Engineer: The target is a DNA-binding protein, possibly one domain of it: MHSPLRRMRIAHNFTLSHVAQEIRIDPATLSRIERCEQVPSVELAERLAKFYGGEINELQILYPNRYQPEEQHSMNGYSES

The starting antibody Fv, numbered sequentially along each chain, is: VH: QVQLQESGPGLVKPSETLSLTCTVSGFNVSGANWHWVRQAPGKGLEWLGVIDSNGRTRYNTPFTSRLTISVDTSKNQFSLKLSSVTAADTAVYYCARQQYGGLNHWGQGTLVTVSS VL: EIVLTQSPDFQSVTPKEKVTITCRASQSVSFRLHWYQQKPDQSPKLLIKHISQLLSGIPSRFSGSGSGTDFTLTINSLEAEDAATYYCQQTYDFPLTFGQGTKLEIK

A model of the two together, with the target as the first chain:
């Protein structure tokens, strides 16, 4: 399952190890969070949102099921004005 | 493909409010970070501020009391208001979309002149 | 506030030569350093993100390197269309800042 957090990292062309090193957590922990197998603390969600410069917010990190890629980021769902 | 277009008055009187709109096409305005950057004639780029995908704003220090950035989702636009302008605010104003770190899409820019 | 200082401010160069532009940050910006090209009367264009990641459609003669506080944009064989002003930008900490620019002209 690809969470908003995982999609953000891949789109930045960052590795798990690189991000984990920068935010000072275990890469396995980051992997579990990205695969929705572990819920991060509020404080970690804030650090991750800051790491990505606000391109992802804490709600997308804490509640990944609310944010589906086909509904949120699809060009097909938004026509030209 | 994403396109951005600045619009607004090209001439603003001192002490009044500069108001610009960036119209976004090809992408939903609520899904990204949107920046304003300006460039005084013959000068470099100056970052003004950003509104992020959650509606949070950050402004460059000299502008914190004068600058407002907002989003209008119904029109797929984001806007800049800069109050109490002086001649020092004369510049080309750009809107830009941040895509995975960098400012990847830019409007064409619009010159705003502050003059009596 | 993180100040980015570019060097040189201006350079006149012969086509086919290698060009190097430097950007020095007043404190570490980690990997969050980007390069832009701005031709006269045009909007800036993102060339390189995160020090060395070349954007799609940008010629391979452009490259970026560096770490921490010292960064370099290199043009390995200058073409006439590369005459422009180049800016570095950091997105590590607010306020976001640009370098003062480096103007390249063709001899």

Analyst: Every structure and outcome here is a computed prediction, not a laboratory measurement.

Engineer: The first step is heavy-chain G31->K/Y100->S. G31 in CDR-H1 makes no steady contact. Y100 in CDR-H3 rests against target M8, A11 and H12, and its backbone hydrogen-bonds to target E55. Would predicted binding differ?

Analyst: Yes, it is predicted to be far weaker, so the starting design remains the baseline. No reliable pose emerges. Losing the ring is a plausible cause, though the lysine may contribute.

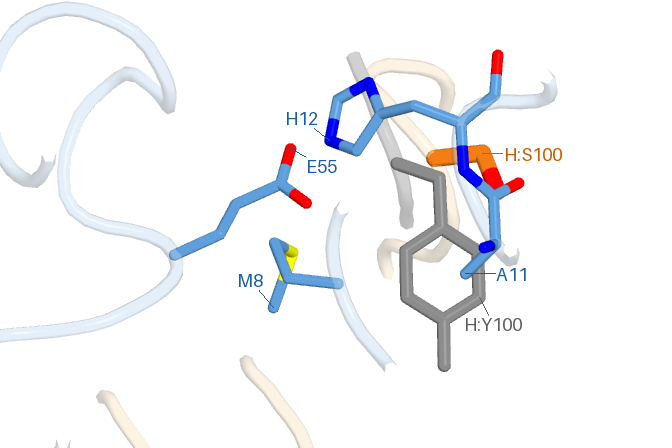
Heavy-chain Y100->S, with the old side chain gray, the new one orange, and target M8, A11, H12 and E55 blue. Only one of the repeated predictions is pictured each time, with dashes for its possible hydrogen bonds; the discussion ignores those that don't recur across predictions.

Engineer: Heavy-chain S53 in CDR-H2 grazes target G54, E55 and N57, while light-chain Y92 in CDR-L3 has no stable contact. Does S53->I/Y92->Q weaken modelled binding?

Analyst: No, modelled binding strengthens, and both substitutions enter the baseline. I53 packs against target I56 and N57, while Q92 stays unengaged. Light-chain Q53 gains a hydrogen bond to the target H12 backbone, and heavy-chain D52 leaves target G54. Isoleucine probably covers this loop better, but its effect is not isolated.

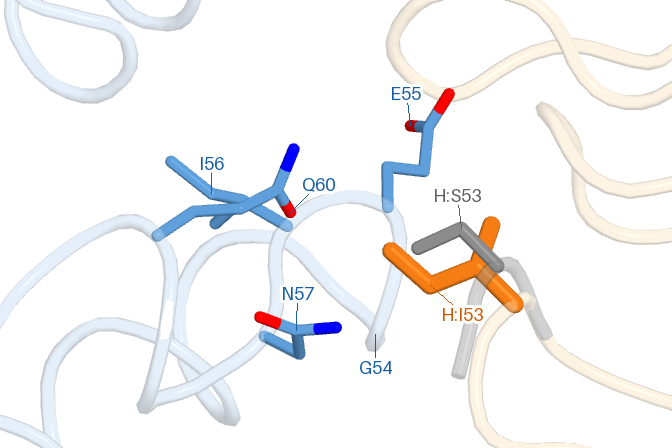
Heavy-chain S53->I beside target G54, E55, I56 and N57.

Engineer: In light-chain CDR-L1, S30 brushes target E22, and F31 lies against target F14, H18, E22 and F51. Predict which way S30->A/F31->R shifts affinity.

Analyst: Downward; affinity is expected to drop, so neither is kept. The pose moves, A30 still brushes E22, and R31 retains only H18. Arginine probably suits this largely aromatic patch less well than phenylalanine.

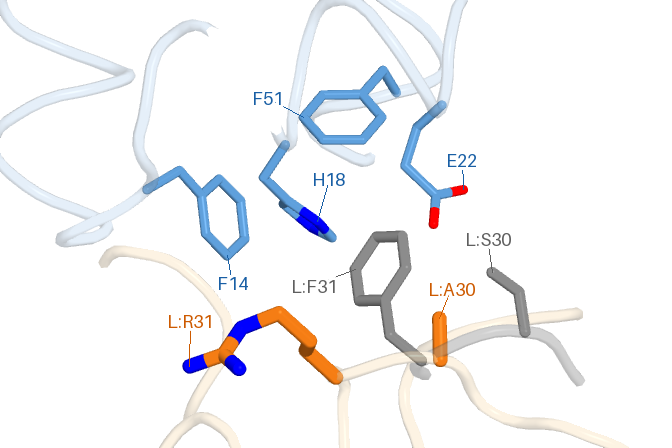
Light-chain S30->A/F31->R beside target F14, H18, E22 and F51.

Engineer: Heavy-chain N54 in CDR-H2 packs against and hydrogen-bonds to target N57, while Y100 covers the target's M8, A11 and H12. Would heavy-chain N54->H/Y100->F change predicted binding?

Analyst: Yes, predicted binding is much weaker, and the baseline stands. F100 keeps tyrosine's contacts, while H54 touches N57 without the hydrogen bond. That lost bond, the missing tyrosine hydroxyl, or both could be responsible.

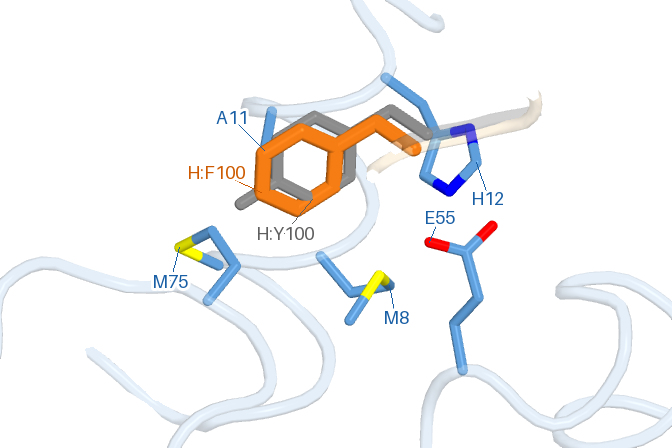
Heavy-chain Y100->F beside target M8, A11, H12 and E55.

Engineer: Light-chain H50 in CDR-L2 sits against target H12 and F14. Does H50->F make a weaker predicted binder?

Analyst: No, the prediction is for a stronger one, and F50 is carried forward. It touches the same residues, and heavy-chain Q98 gains a hydrogen bond to target E55. A less polar ring likely fits better against these aromatic neighbours.

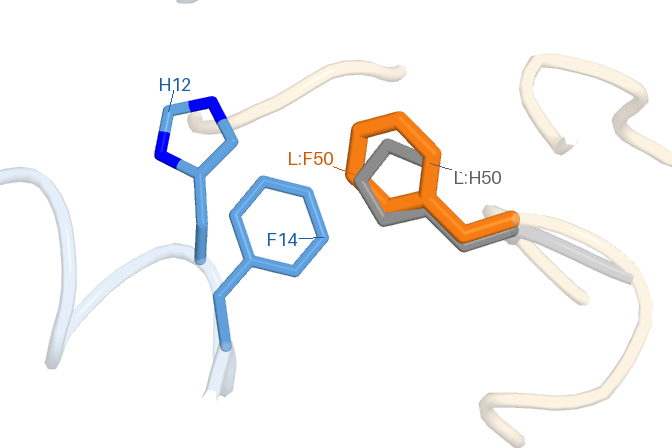
Light-chain H50->F beside target H12 and F14.

Engineer: Heavy-chain G101 in CDR-H3 hydrogen-bonds through its backbone to target E55. Predict the direction of affinity with G101->N.

Analyst: Downward; computed affinity falls steeply, so glycine stays. The backbone bond survives, heavy-chain Q98 gains a bond to the target G53 backbone, and heavy-chain N33 loses its packing against E55. These changes hardly explain so large a drop. The loop may need glycine's small size or flexibility.

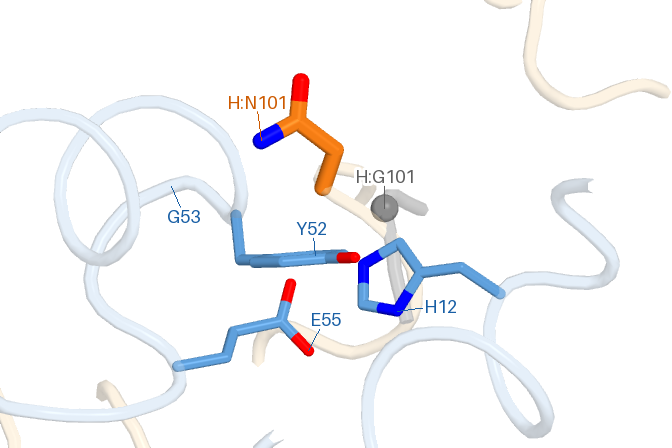
Heavy-chain G101->N beside target H12, Y52, G53 and E55.

Engineer: Would heavy-chain Y100->L alone, replacing the ring against target M8, A11 and H12, alter modelled binding?

Analyst: Yes, modelled binding is weaker, and tyrosine is retained. Leucine keeps A11, H12 and the backbone bond to target E55, but misses M8. Heavy-chain N33 and N54 also lose packing. Leucine seems too short to span this helix face.

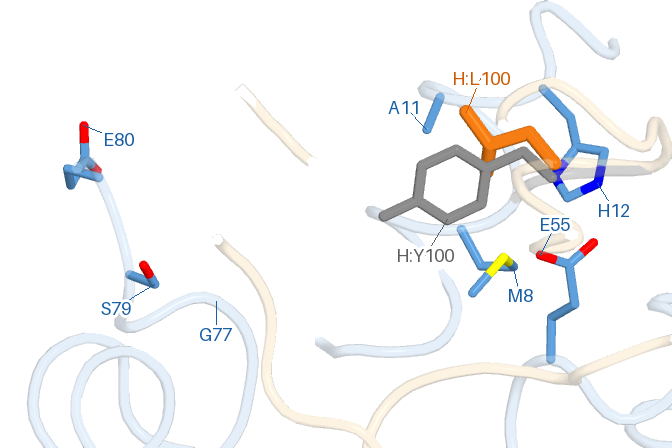
Heavy-chain Y100->L beside target M8, A11, H12 and E55.

Engineer: Heavy-chain N54 touches and hydrogen-bonds to target N57, and heavy-chain R97 in CDR-H3 has no lasting contact. Does N54->S/R97->G weaken predicted binding?

Analyst: No, it is predicted to strengthen, and this becomes the baseline. S54 keeps the hydrogen bond without the packing, and G97 stays off the target. Heavy-chain D52 regains target G54, while heavy-chain Q98 loses its bond to target E55. The contacts give no clear explanation, though either smaller residue might let its loop settle better.

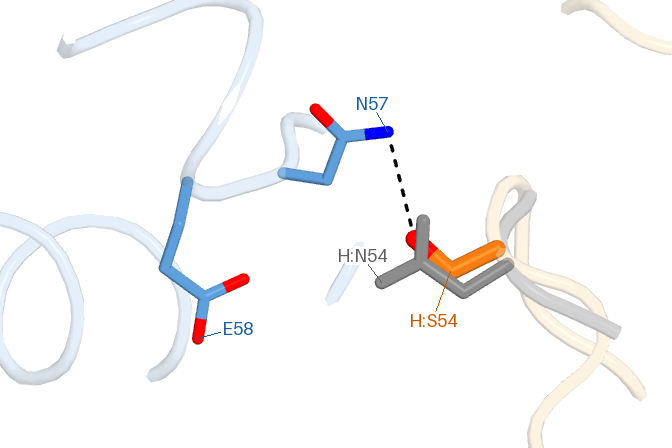
Heavy-chain N54->S beside target N57 and E58.

Engineer: Heavy-chain G31 lacks a steady partner, while light-chain F31 meets target F14, H18, E22 and F51. Predict how G31->T/F31->V shifts affinity.

Analyst: Downward, by a large predicted margin, so both are dropped. There is no dependable pose to inspect. Valine probably cannot cover the ring's patch, although the threonine is not ruled out.

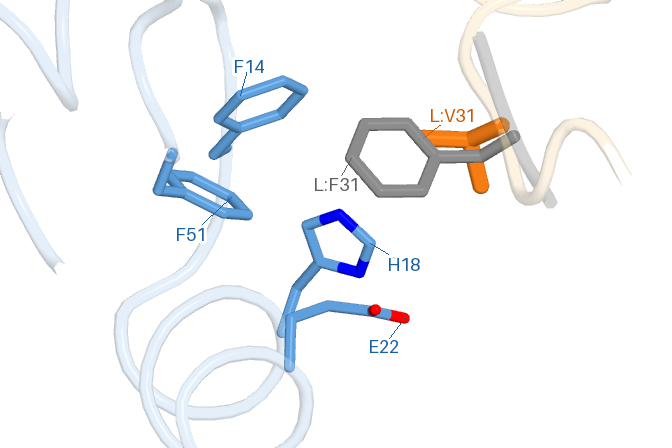
Light-chain F31->V laid onto the baseline pose, with target F14, H18, E22 and F51.

Engineer: Would light-chain F31->I by itself, at that same patch, change predicted binding?

Analyst: Yes, it is predicted to bind far more weakly, so F31 remains. No trustworthy pose appears. Being hydrophobic seems insufficient here, and the patch likely needs a broad, flat ring.

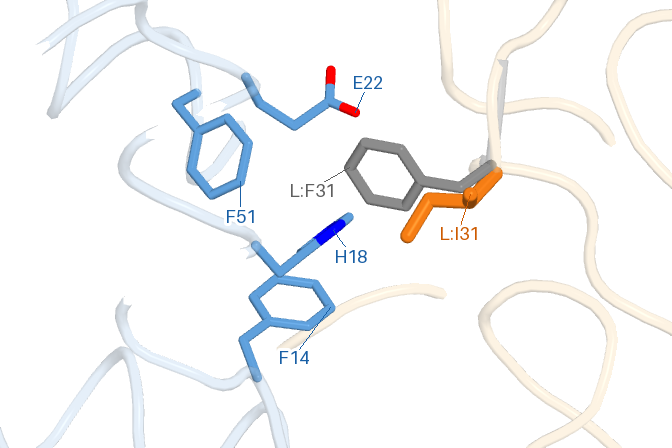
Light-chain F31->I laid onto the baseline pose, with target F14, H18, E22 and F51.

Engineer: Heavy-chain R56 in CDR-H2 forms a salt bridge with target E58, and the heavy-chain G101 backbone bonds to target E55. Does R56->Q/G101->E weaken modelled binding?

Analyst: Yes, modelled binding is far weaker, and the baseline holds. The pose is uncertain. Glutamine cannot form the salt bridge, and glutamate would put bulk and negative charge near E55, so either could hurt.

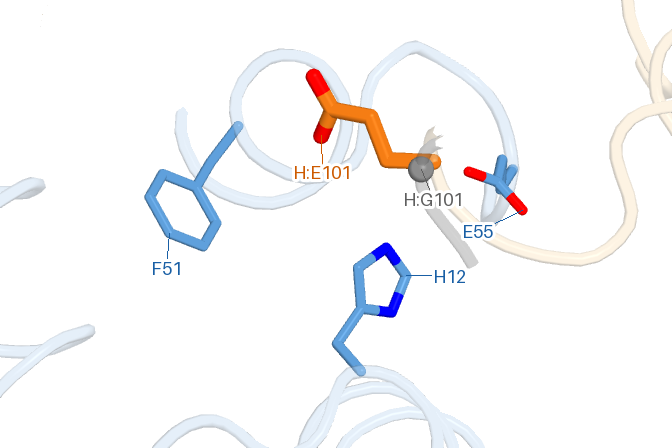
Heavy-chain G101->E laid onto the baseline pose, with target H12, F51 and E55.

Engineer: Light-chain K49 in the framework skims target A11, and light-chain Q53 in CDR-L2 hydrogen-bonds to the target H12 backbone. Predict which way K49->E/Q53->V moves affinity.

Analyst: Downward; expected affinity drops sharply, and neither is adopted. No pose is reliable. Valine's side chain cannot make that bond, but the charge reversal might matter too.

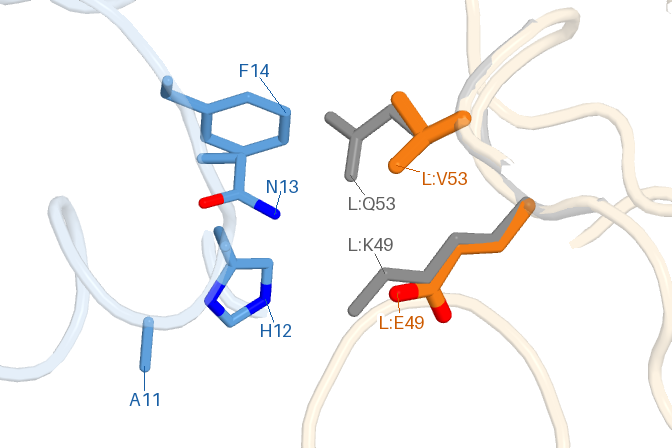
Light-chain K49->E/Q53->V laid onto the baseline pose, with target A11, H12, N13 and F14.

Engineer: Heavy-chain I53 now lies along target E55, I56 and N57, and heavy-chain Y100 still covers target M8, A11 and H12. Would I53->L/Y100->S make a difference?

Analyst: Yes, predicted binding is much weaker, so the baseline is unchanged. As with the earlier serine at this position, no convincing pose forms. That points toward the lost ring, though neither step isolates it.

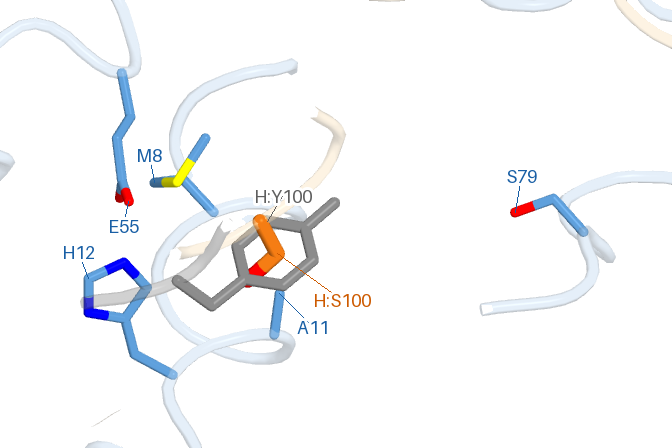
Heavy-chain Y100->S beside target M8, A11, H12, E55 and S79.

Engineer: Heavy-chain Q99 in CDR-H3 lightly touches target E55 and S79, and light-chain Q53 bonds to the target H12 backbone. Does Q99->Y/Q53->M weaken computed binding?

Analyst: Yes, computed binding weakens greatly, and both glutamines stay. The placement is unresolved. Methionine, like valine, lacks glutamine's hydrogen-bonding amide, which may be the cause, or the tyrosine may crowd the interface.

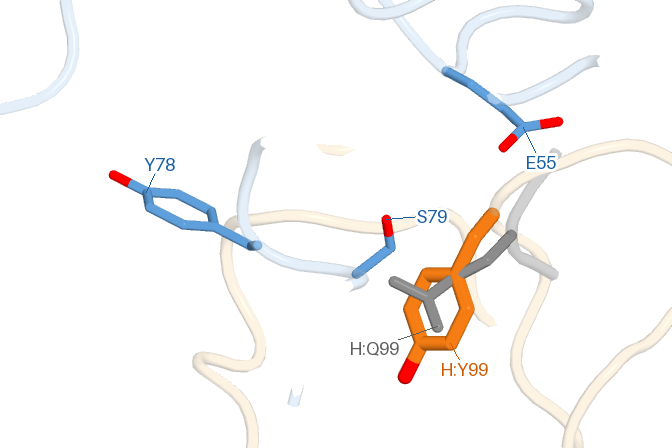
Heavy-chain Q99->Y laid onto the baseline pose, with target E55, Y78 and S79.

Engineer: Heavy-chain S54 hydrogen-bonds to target N57, and heavy-chain Q98 in CDR-H3 leans on target E55. Predict the shift in affinity with S54->N/Q98->Y.

Analyst: Downward; predicted affinity drops, so neither is kept. Both contacts persist, but the pose moves. Heavy-chain G101 gains a backbone bond to target H12, while heavy-chain N33 and D52 lose packing and R56 loses its salt bridge. The bulky tyrosine may displace the binder, though restoring asparagine could contribute.

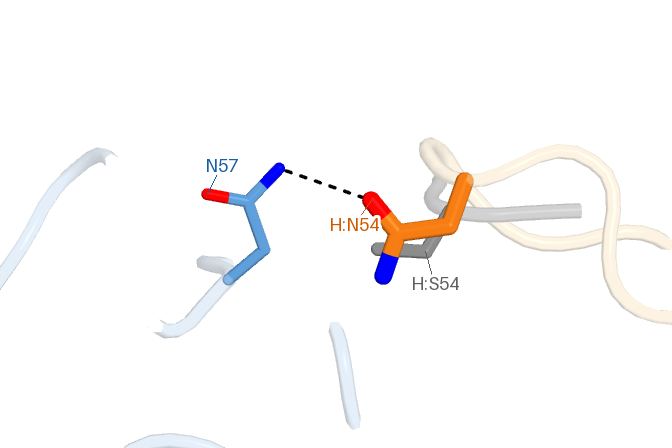
Heavy-chain S54->N beside target N57.

Engineer: Heavy-chain I53 contacts target E55, I56 and N57, and light-chain F50 contacts target H12 and F14. Would I53->Y/F50->H change modelled binding?

Analyst: Yes, modelled binding is far weaker, and the baseline stays. In a shifted pose, Y53 packs against target E55 and Q60, hydrogen-bonds to Q60, and bonds backbone to backbone with target G54. H50 keeps the same partners. Undoing the favorable phenylalanine probably costs something, and the tyrosine may add to that despite its new bonds.

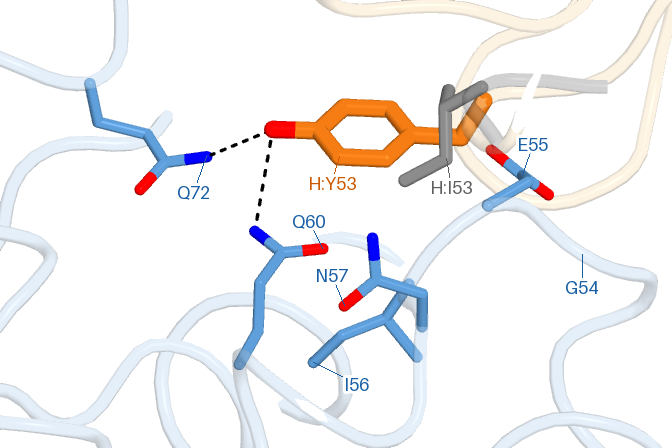
Heavy-chain I53->Y beside target G54, E55, I56, N57 and Q60.

Engineer: Which design is best overall?

Analyst: The one carrying heavy-chain S53->I/N54->S/R97->G and light-chain H50->F/Y92->Q. Its interface is confidently modelled, and it is predicted to bind far better than the start: VH: QVQLQESGPGLVKPSETLSLTCTVSGFNVSGANWHWVRQAPGKGLEWLGVIDISGRTRYNTPFTSRLTISVDTSKNQFSLKLSSVTAADTAVYYCAGQQYGGLNHWGQGTLVTVSS VL: EIVLTQSPDFQSVTPKEKVTITCRASQSVSFRLHWYQQKPDQSPKLLIKFISQLLSGIPSRFSGSGSGTDFTLTINSLEAEDAATYYCQQTQDFPLTFGQGTKLEIK

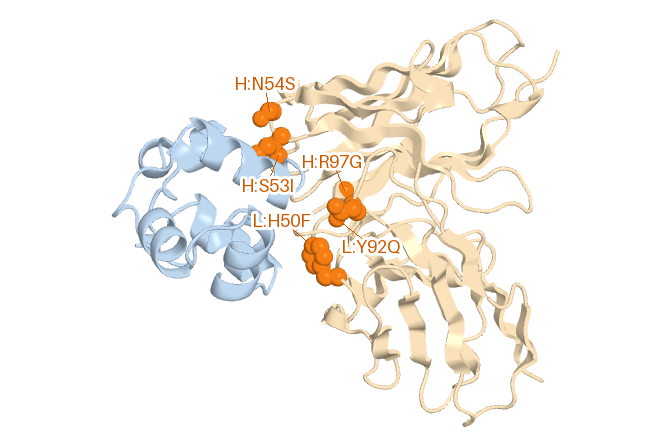
The final complex, with the target pale blue, the binder pale orange, and side chains that differ from the start as orange spheres.

Engineer: What does this target want from a binder?

Analyst: The predictions favor aromatic rings on its helices and the adjoining F14: heavy-chain Y100 against target M8, A11 and H12, light-chain F31 against target F14, H18, E22 and F51, and light-chain F50 against target H12 and F14.

Along target G53 to E58, they favor glycine at heavy-chain 101, with its backbone bonded to target E55. The best design adds heavy-chain N33, D52 and Q98 as supporting contacts, hydrophobic I53, small polar S54 at target N57, and positive R56 at target E58. Light-chain Q53 offers an amide to the target H12 backbone. None of these additions is tested alone, so their individual value is less certain.

The predictions argue against swapping those rings for non-aromatic side chains or enlarging heavy-chain G101, and, more tentatively, against giving up the salt bridge or the side-chain hydrogen bonds.